Q: The target is the ribosomal protein S18 acetylase RimI-like enzyme: MTVRPATRADIPELVRLREVLADRMAEDAGAPADDDWQEPYAKSLHERLGDPDVAVLVIDGDDGLAACGIGFIFQRFPGPGRWDGRFGYILGMATDPRHRRQGHGRAIMDALMSWYRDNDITRVDLHATSDGEPLYRSMGFTQPYPALTWLA

The starting nanobody is: QVQLQESGGGLVQPGGSLRLSCAASGFTFSSYAMSWVRQAPGEGREWVSYISSGSAILYYADSVKGRFTIARDNVKNTLYLLMDSLKSDDTAVYYCARAKKKYSLFIENEGGYVWGQGTQVTVSS

Predicted complex (target, then binder):
């Protein structure tokens, strides 16, 4: 099981795995999936692969990708303990249902966290699905403050 | 001055093996992802393999999976490509390439890399 960077050839499979994640998040949040998101998502992937502040990591499966995850580094205003204002955010963690329970999520998370450490990132946030939450908590993620979402 | 010097190319029969080396100097080798990229005559460049600075993230083109192994020695500042079960389609100039940005995860972007001079690999019966 090898974690690798995504290439542009992976974009169709990344879209498919995002569909798996989107369906799960819609179930958790009770909200309908948004139509026509796939093309803008693919275009954004095409533009952002190679961005030094974006990590798109994948694991190959038997027939397409087994898993993927995306890490961002983004800029906020500096503050106490965060003088450069740089924070990490993980999203797009998805595993093909045919490859579940093989440690793929952990492997991608380990690689993402290694990448964040290399970049001197000391705070990384994410929003977890119910399926992913036990993994993230086992890695030391907590919820010190309520997360709130406004949907227009 | 950044220098990447490839060696280990040559003529080999199909089914044979070669080990390519790339000696790196002029920069902190352990902070940069490295790639092997090949170019056959009349073809574009193909990303053969990639290794992250800490060796935790690896890439292989489908055409070489299971036959090629990328490795790095951050003490000796050397990148390697172990090539087994060579085929005529592997004939190409092989380039050692360093990502321009520290800790980059980017592949398949020629502008994002600093390039060596290349070493010829010829697989012929």
């Amino acid at each position: 099981m090898t974690v690798r960077p995504a290439t542009r050839a992976d974009i169709p499979e990344l879209v498919r795995l995002r569909e798996v994640l989107a369906d799960r998040m819609a179930e958790d949040a009770g909200a309908p999936a948004d139509d026509d998101w796939q093309e803008p998502y693919a275009k954004s992937l095409h533009e952002r692969l190679g961005d030094p502040d974006v990590a798109v990591l994948v694991i190959d499966g038997d027939d397409g990708l087994a898993a993927c995850g995306i890490g961002f580094i983004f800029q906020r205003f500096p503050g106490p303990g965060r003088w450069d204002g740089r924070f990490g955010y993980i999203l797009g963690m998805a595993t093909d249902p045919r490859h579940r329970r093989q440690g793929h999520g952990r492997a991608i998370m380990d690689a993402l966290m290694s990448w964040y450490r290399d970049n001197d990132i000391t705070r990384v946030d994410l929003h977890a699905t119910s399926d992913g939450e036990p993994l993230y908590r086992s890695m030391g993620f907590t919820q010190p403050y309520p997360a709130l979402t406004w949907l227009a | 001055q950044v220098q990447l010097q490839e060696s280990g190319g040559g003529l080999v029969q199909p089914g044979g093996s070669l080990r390519l080396s790339c000696a790196a100097s002029g920069f902190t080798f352990s902070s940069y992802a490295m790639s092997w990229v090949r170019q056959a005559p009349g073809e574009g460049r193909e990303w053969v393999s990639y290794i992250s600075s800490g060796s935790a993230i690896l890439y292989y083109a489908d055409s070489v999976k299971g036959r090629f192994t990328i490795a790095r020695d951050n003490v000796k500042n050397t990148l390697y490509l172990l090539m087994d079960s060579l085929k005529s389609d592997d004939t190409a100039v092989y380039y050692c390439a360093r990502a321009k940005k520290k800790y980059s995860l980017f592949i398949e972007n020629e502008g994002g890399y600093v390039w060596g001079q290349g070493t010829q690999v010829t697989v012929s019966s």

All structures and binding effects here are computed predictions, untested by experiment.

Numbering each chain sequentially, what comes of the binder substitutions S to K at position 53 and L to D at position 58?

A: In CDR2, S53 grazes target D118, while L58 rests on target T2 and shares a backbone hydrogen bond with V3. Predicted affinity decreases sharply. No reliable binding pose emerges, and either new charge could be responsible.

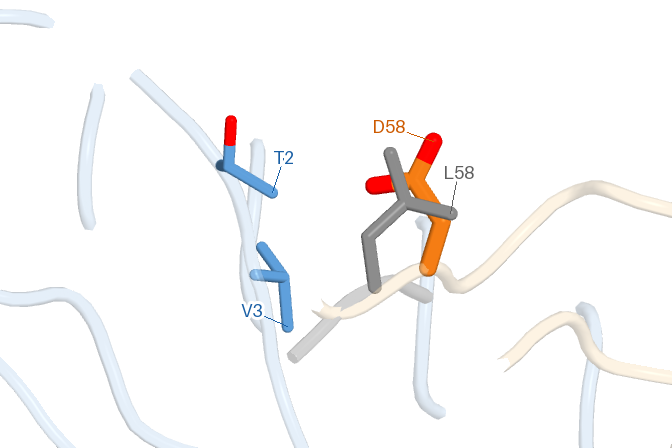
L to D at position 58 beside target T2 and V3, with the old side chain gray, the new orange and target residues blue. Here and below, any dashes link polar atoms that lie close in one sampled model; the text counts only contacts that most of the models share.

Q: What about M to S at position 34, L to F at 105, F to S at 106 and I to P at 107?

A: M34 in CDR1 has no stable target contact. In CDR3, L105 meets target A55 and W115, F106 meets L49 and G50, and I107 meets T7. This variant is predicted to impair binding severely. It has no convincing placement, perhaps because three consecutive hydrophobic contacts change shape.

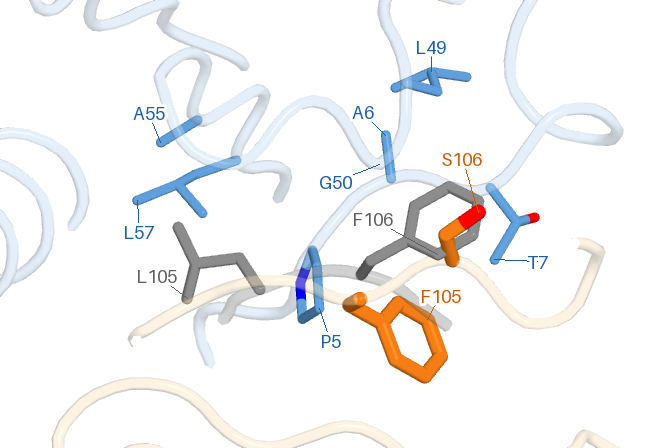
L to F at position 105 and F to S at 106, with target L49, G50 and A55.

Q: And I to P at position 57, Y to V at 59, I to V at 107 and E to R at 108?

A: Binder I57 nestles against target R4, P5, L57 and A111, and Y59 against R4. Target T7 touches I107 and, faintly, E108. Predicted affinity decreases greatly, leaving the pose uncertain. Smaller side chains may fill this surface poorly, and proline may strain CDR2.

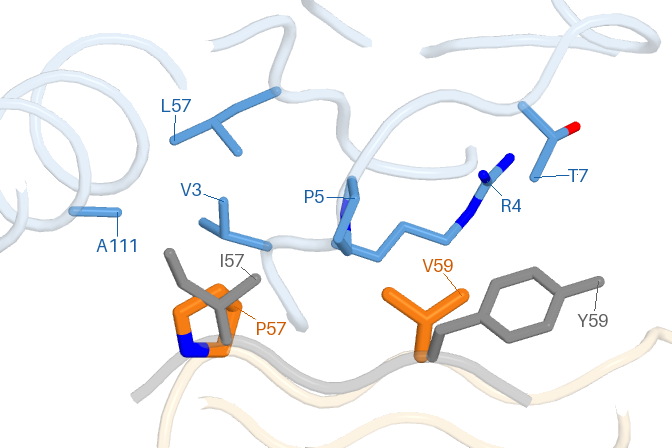
I to P at position 57 and Y to V at 59, superimposed on the parent pose near target R4, P5 and L57.

Q: How does L to N at position 105 with F to P at 106 fare?

A: The originals cover target A55, W115, L49 and G50. There is a large decrease in predicted affinity, with no dependable pose. A polar amide and a rigid proline probably replace that hydrophobic cover badly.

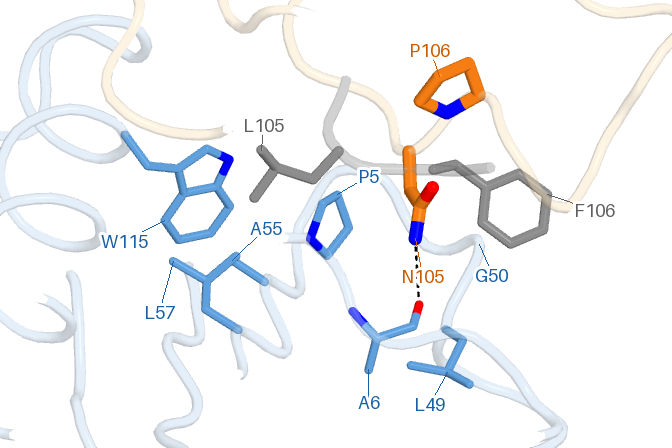
L to N at position 105 and F to P at 106, with target L49, G50, A55 and W115.

Q: What of I to W at position 57, L to I at 105 and I to Y at 107?

A: These aliphatic residues contact the target around P5, W115 and T7, respectively. The substitutions are predicted to impair binding strongly. No clear arrangement emerges; the added rings may crowd the interface.

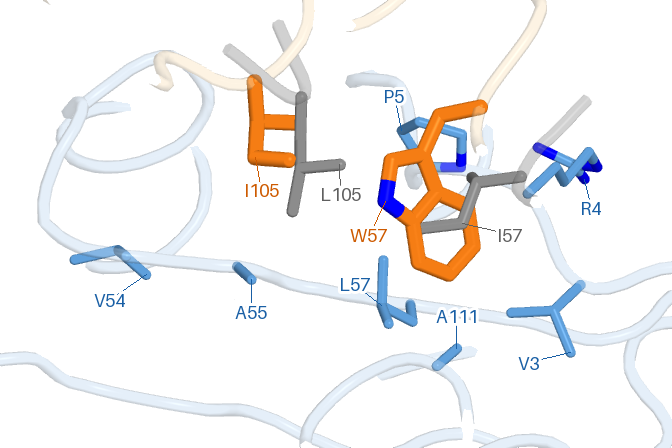
I to W at position 57 and L to I at 105, with target P5, A55 and L57.

Q: What follows from I to V at position 57 and Y to D at 59?

A: Both originals touch target R4, and I57 also reaches target P5, L57 and A111. Predicted affinity decreases. V57 trades target A111 for V3, while D59 lies against R4 without a salt bridge. Binder L105 gains target L57, and I107 shifts from T7 to P5. The smaller side chains may pack less fully.

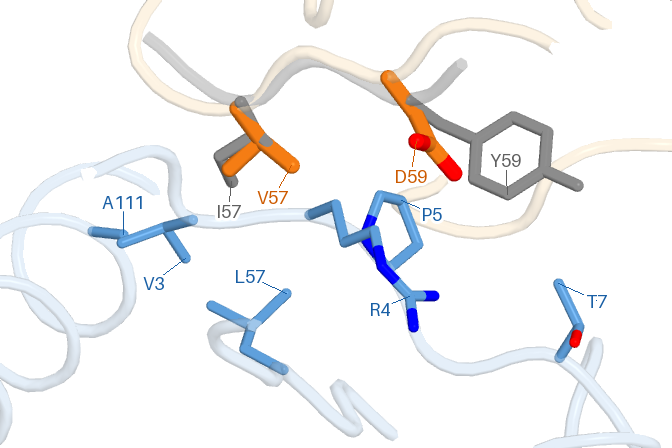
I to V at position 57 and Y to D at 59, with target V3, R4, P5 and A111.

Q: How about Y to I at position 50, L to H at 58 and Y to S at 59?

A: These CDR2 residues line the target from T2 to P5. Predicted affinity decreases steeply, and the complex has no trustworthy geometry. Losing two aromatic rings is a plausible cause.

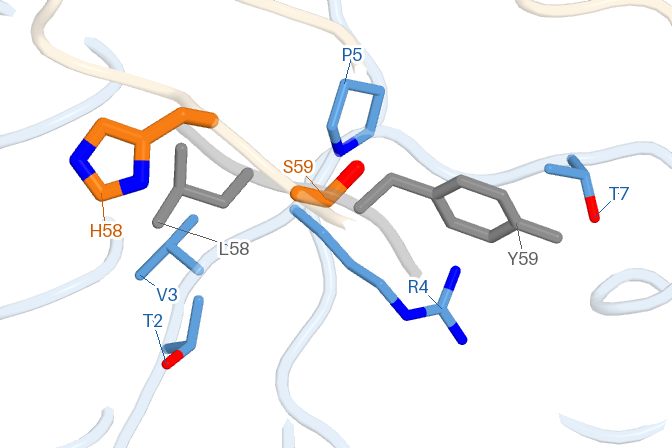
L to H at position 58 and Y to S at 59, along target T2 to P5.

Q: And Y to P at position 103 with F to Y at 106?

A: Y103 leans on target D118, and F106 on L49 and G50. The pair is predicted to impair binding greatly. With no settled pose to inspect, distortion of CDR3 by proline is only a guess.

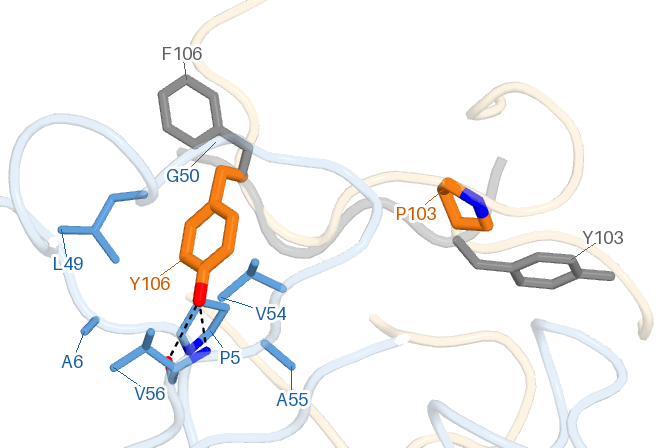
Y to P at position 103 and F to Y at 106, with target L49 and G50.

Q: What happens with L to W at position 58, Y to T at 59 and E to M at 108?

A: L58 adjoins target T2 and V3, Y59 contacts R4, and E108 brushes T7. Predicted affinity decreases heavily. The binder finds no reliable placement, possibly because its CDR2 bulk is redistributed.

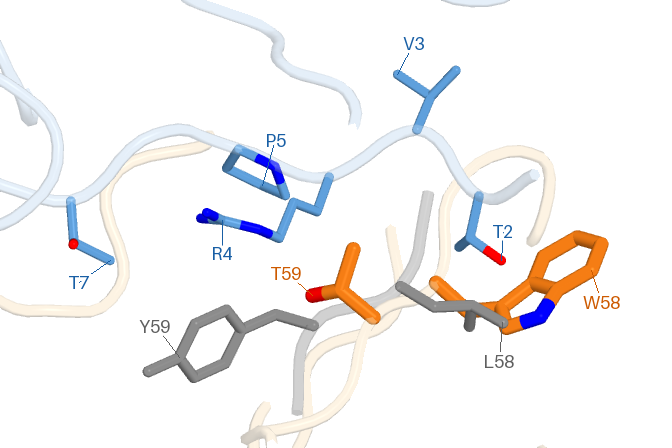
L to W at position 58 and Y to T at 59, with target T2, V3 and R4.

Q: What about L to P at position 105 and E to D at 108?

A: L105 sits against target A55 and W115, while E108 hardly reaches T7. This is predicted to impair binding severely, with no credible pose. Proline could both remove leucine's packing and bend the loop.

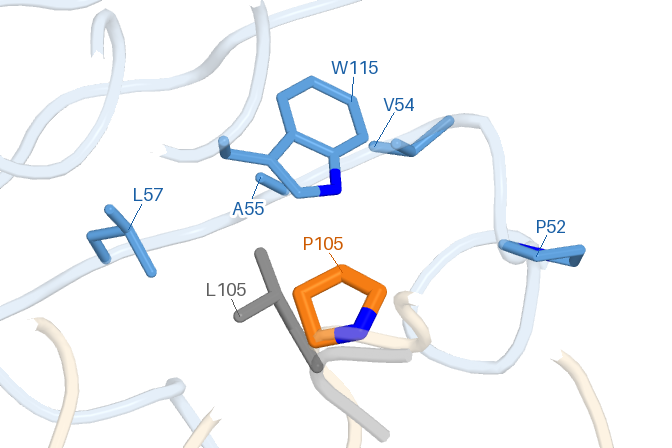
L to P at position 105, with target A55, L57 and W115.

Q: And Y to L at position 50, I to W at 57 and L to I at 58?

A: Together the originals contact target T2 through P5, plus L57 and A111. Predicted affinity decreases sharply, so the parent sequence is still the starting one. The pose is unresolved; tryptophan may be too large for position 57.

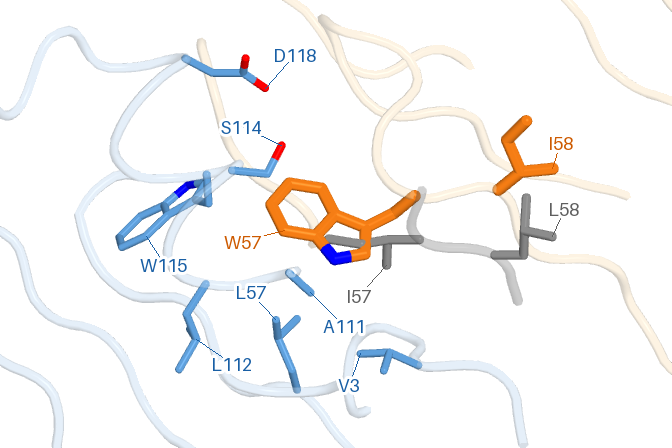
I to W at position 57 and L to I at 58, with target V3, L57 and A111.

Q: How does A to H at position 99 with Y to N at 103 fare?

A: In CDR3, A99 has no lasting target contact, and Y103 rests on target D118. Predicted affinity increases, and this variant becomes the parent sequence. H99 makes no stable contact either, but N103 touches target D118 and N119 and hydrogen-bonds to the D118 backbone. The binder's G54 backbone also bonds to D118, L105 reaches target P5, and E108 forms a salt bridge with target R8. A compact amide may suit this polar stretch of helix, though H99 could contribute indirectly.

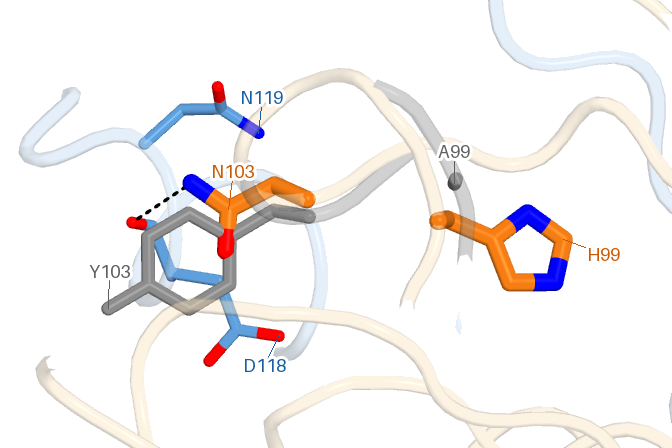
Y to N at position 103 and A to H at 99, with target D118 and N119.

Q: What of A to K at position 56, K to R at 101 and F to Y at 106?

A: A56 skims target V3, A111 and S114, K101 skims P52, and F106 covers L49 and G50. The combination is predicted to improve binding and becomes the parent sequence. K56 settles against target S114, while R101 still only grazes P52. Y106 keeps the ring's contacts and hydrogen-bonds to target R8, and I107 gains P5. Extra reach with preserved packing may explain the gain, but no substitution is isolated.

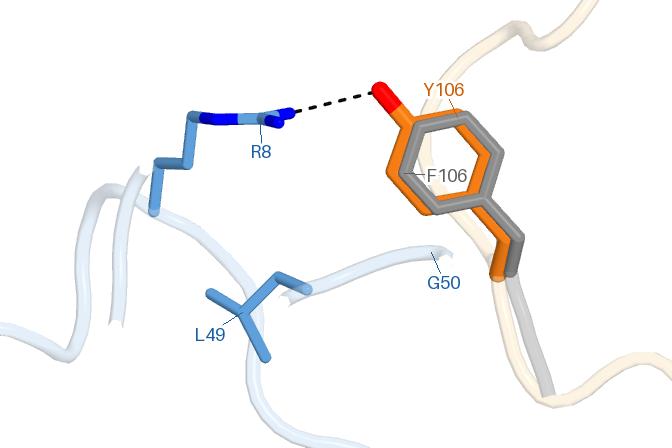
F to Y at position 106, with target R8, L49 and G50.

Q: And G to N at position 54, I to V at 57, L to W at 58 and I to L at 107?

A: The G54 and L58 backbones bond to target D118 and V3, respectively. I57 touches target R4, P5 and L57, and I107 touches P5 and T7. Predicted affinity decreases greatly, with no convincing pose. Larger side chains might disturb CDR2's backbone bonds.

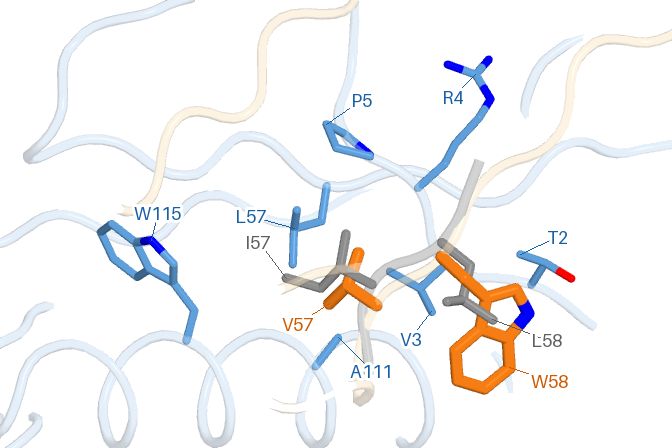
I to V at position 57 and L to W at 58, superimposed on the parent pose near target V3, R4 and P5.

Q: What comes of I to M at position 107 and N to D at 109?

A: I107 lies on target P5 and T7; N109 has no persistent target contact. The pair is predicted to impair binding strongly and is dropped. Neither new residue holds the target. Binder K56 gains target A111, but Y50 loses P5 and G54 loses its bond to D118, suggesting a wider shift of the interface.

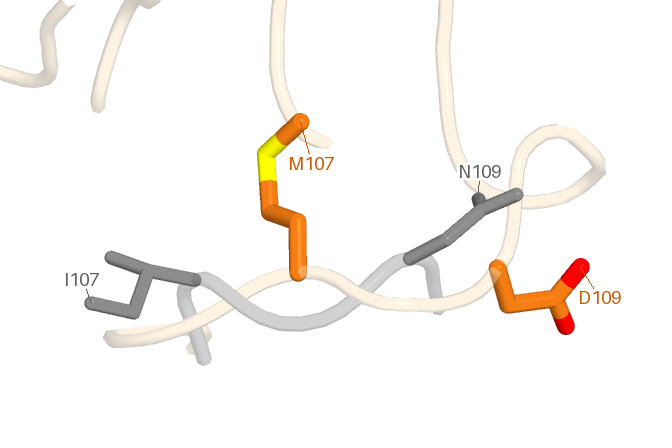
I to M at position 107 and N to D at 109, with the parent binder superimposed on the new pose and no target residue near enough to draw.

Q: What if I to M at position 107 and N to D at 109 accompany G to L at 112 and Y to D at 113?

A: Of these CDR3 residues, only I107 steadily touches the target, at P5 and T7. Predicted affinity increases over the parent sequence, and all four are kept. M107 retains both contacts, while the other three have no stable ones. Binder N103 adds hydrogen bonds to target W115 and N119, and L105 gains target L57. The substitutions at 112 and 113 together reverse the previous outcome, perhaps by reshaping the loop, since neither has a direct contact to explain it.

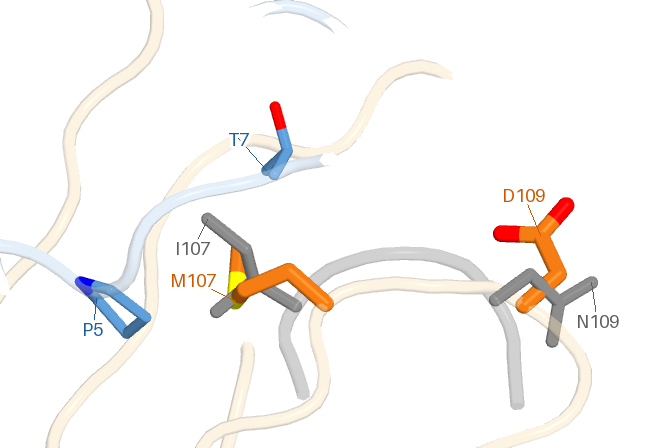
I to M at position 107 and N to D at 109, with target P5 and T7.

Q: Which design is best overall?

A: That variant, whose predicted affinity is far above the start: QVQLQESGGGLVQPGGSLRLSCAASGFTFSSYAMSWVRQAPGEGREWVSYISSGSKILYYADSVKGRFTIARDNVKNTLYLLMDSLKSDDTAVYYCARHKRKNSLYMEDEGLDVWGQGTQVTVSS

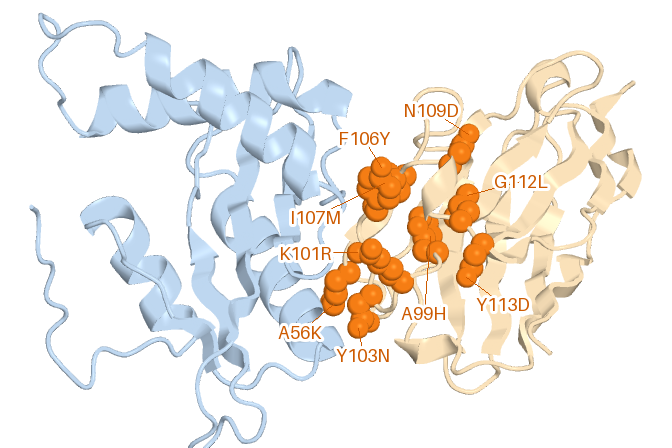
The final complex, with the target pale blue, the binder pale orange and side chains differing from the start as orange spheres.

Q: What does this target want from a binder?

A: The predictions favor hydrophobic packing bordered by hydrogen bonds. In CDR2, that means tyrosines at 50 and 59 against target P5 and R4, isoleucine at 57 reaching target L57 and A111, and a backbone at 58 paired with target V3. Small S53 and G54 bond to target D118, K56 meets target S114, and framework K65 forms a salt bridge with target D60.

In CDR3, they favor a small amide at 103 near target D118 and N119, leucine at 105 against A55 and W115, and an aromatic ring at 106 over L49 and G50. Binder R101 rests on target P52. Position 107 suits a nonpolar chain over target P5 and T7, with methionine favored only alongside L112 and D113.

They disfavor variants with prolines at contact positions, tryptophan at 57 or 58, or lost rings at 50, 59 or 106. Because those substitutions all come in combinations, their individual costs remain uncertain.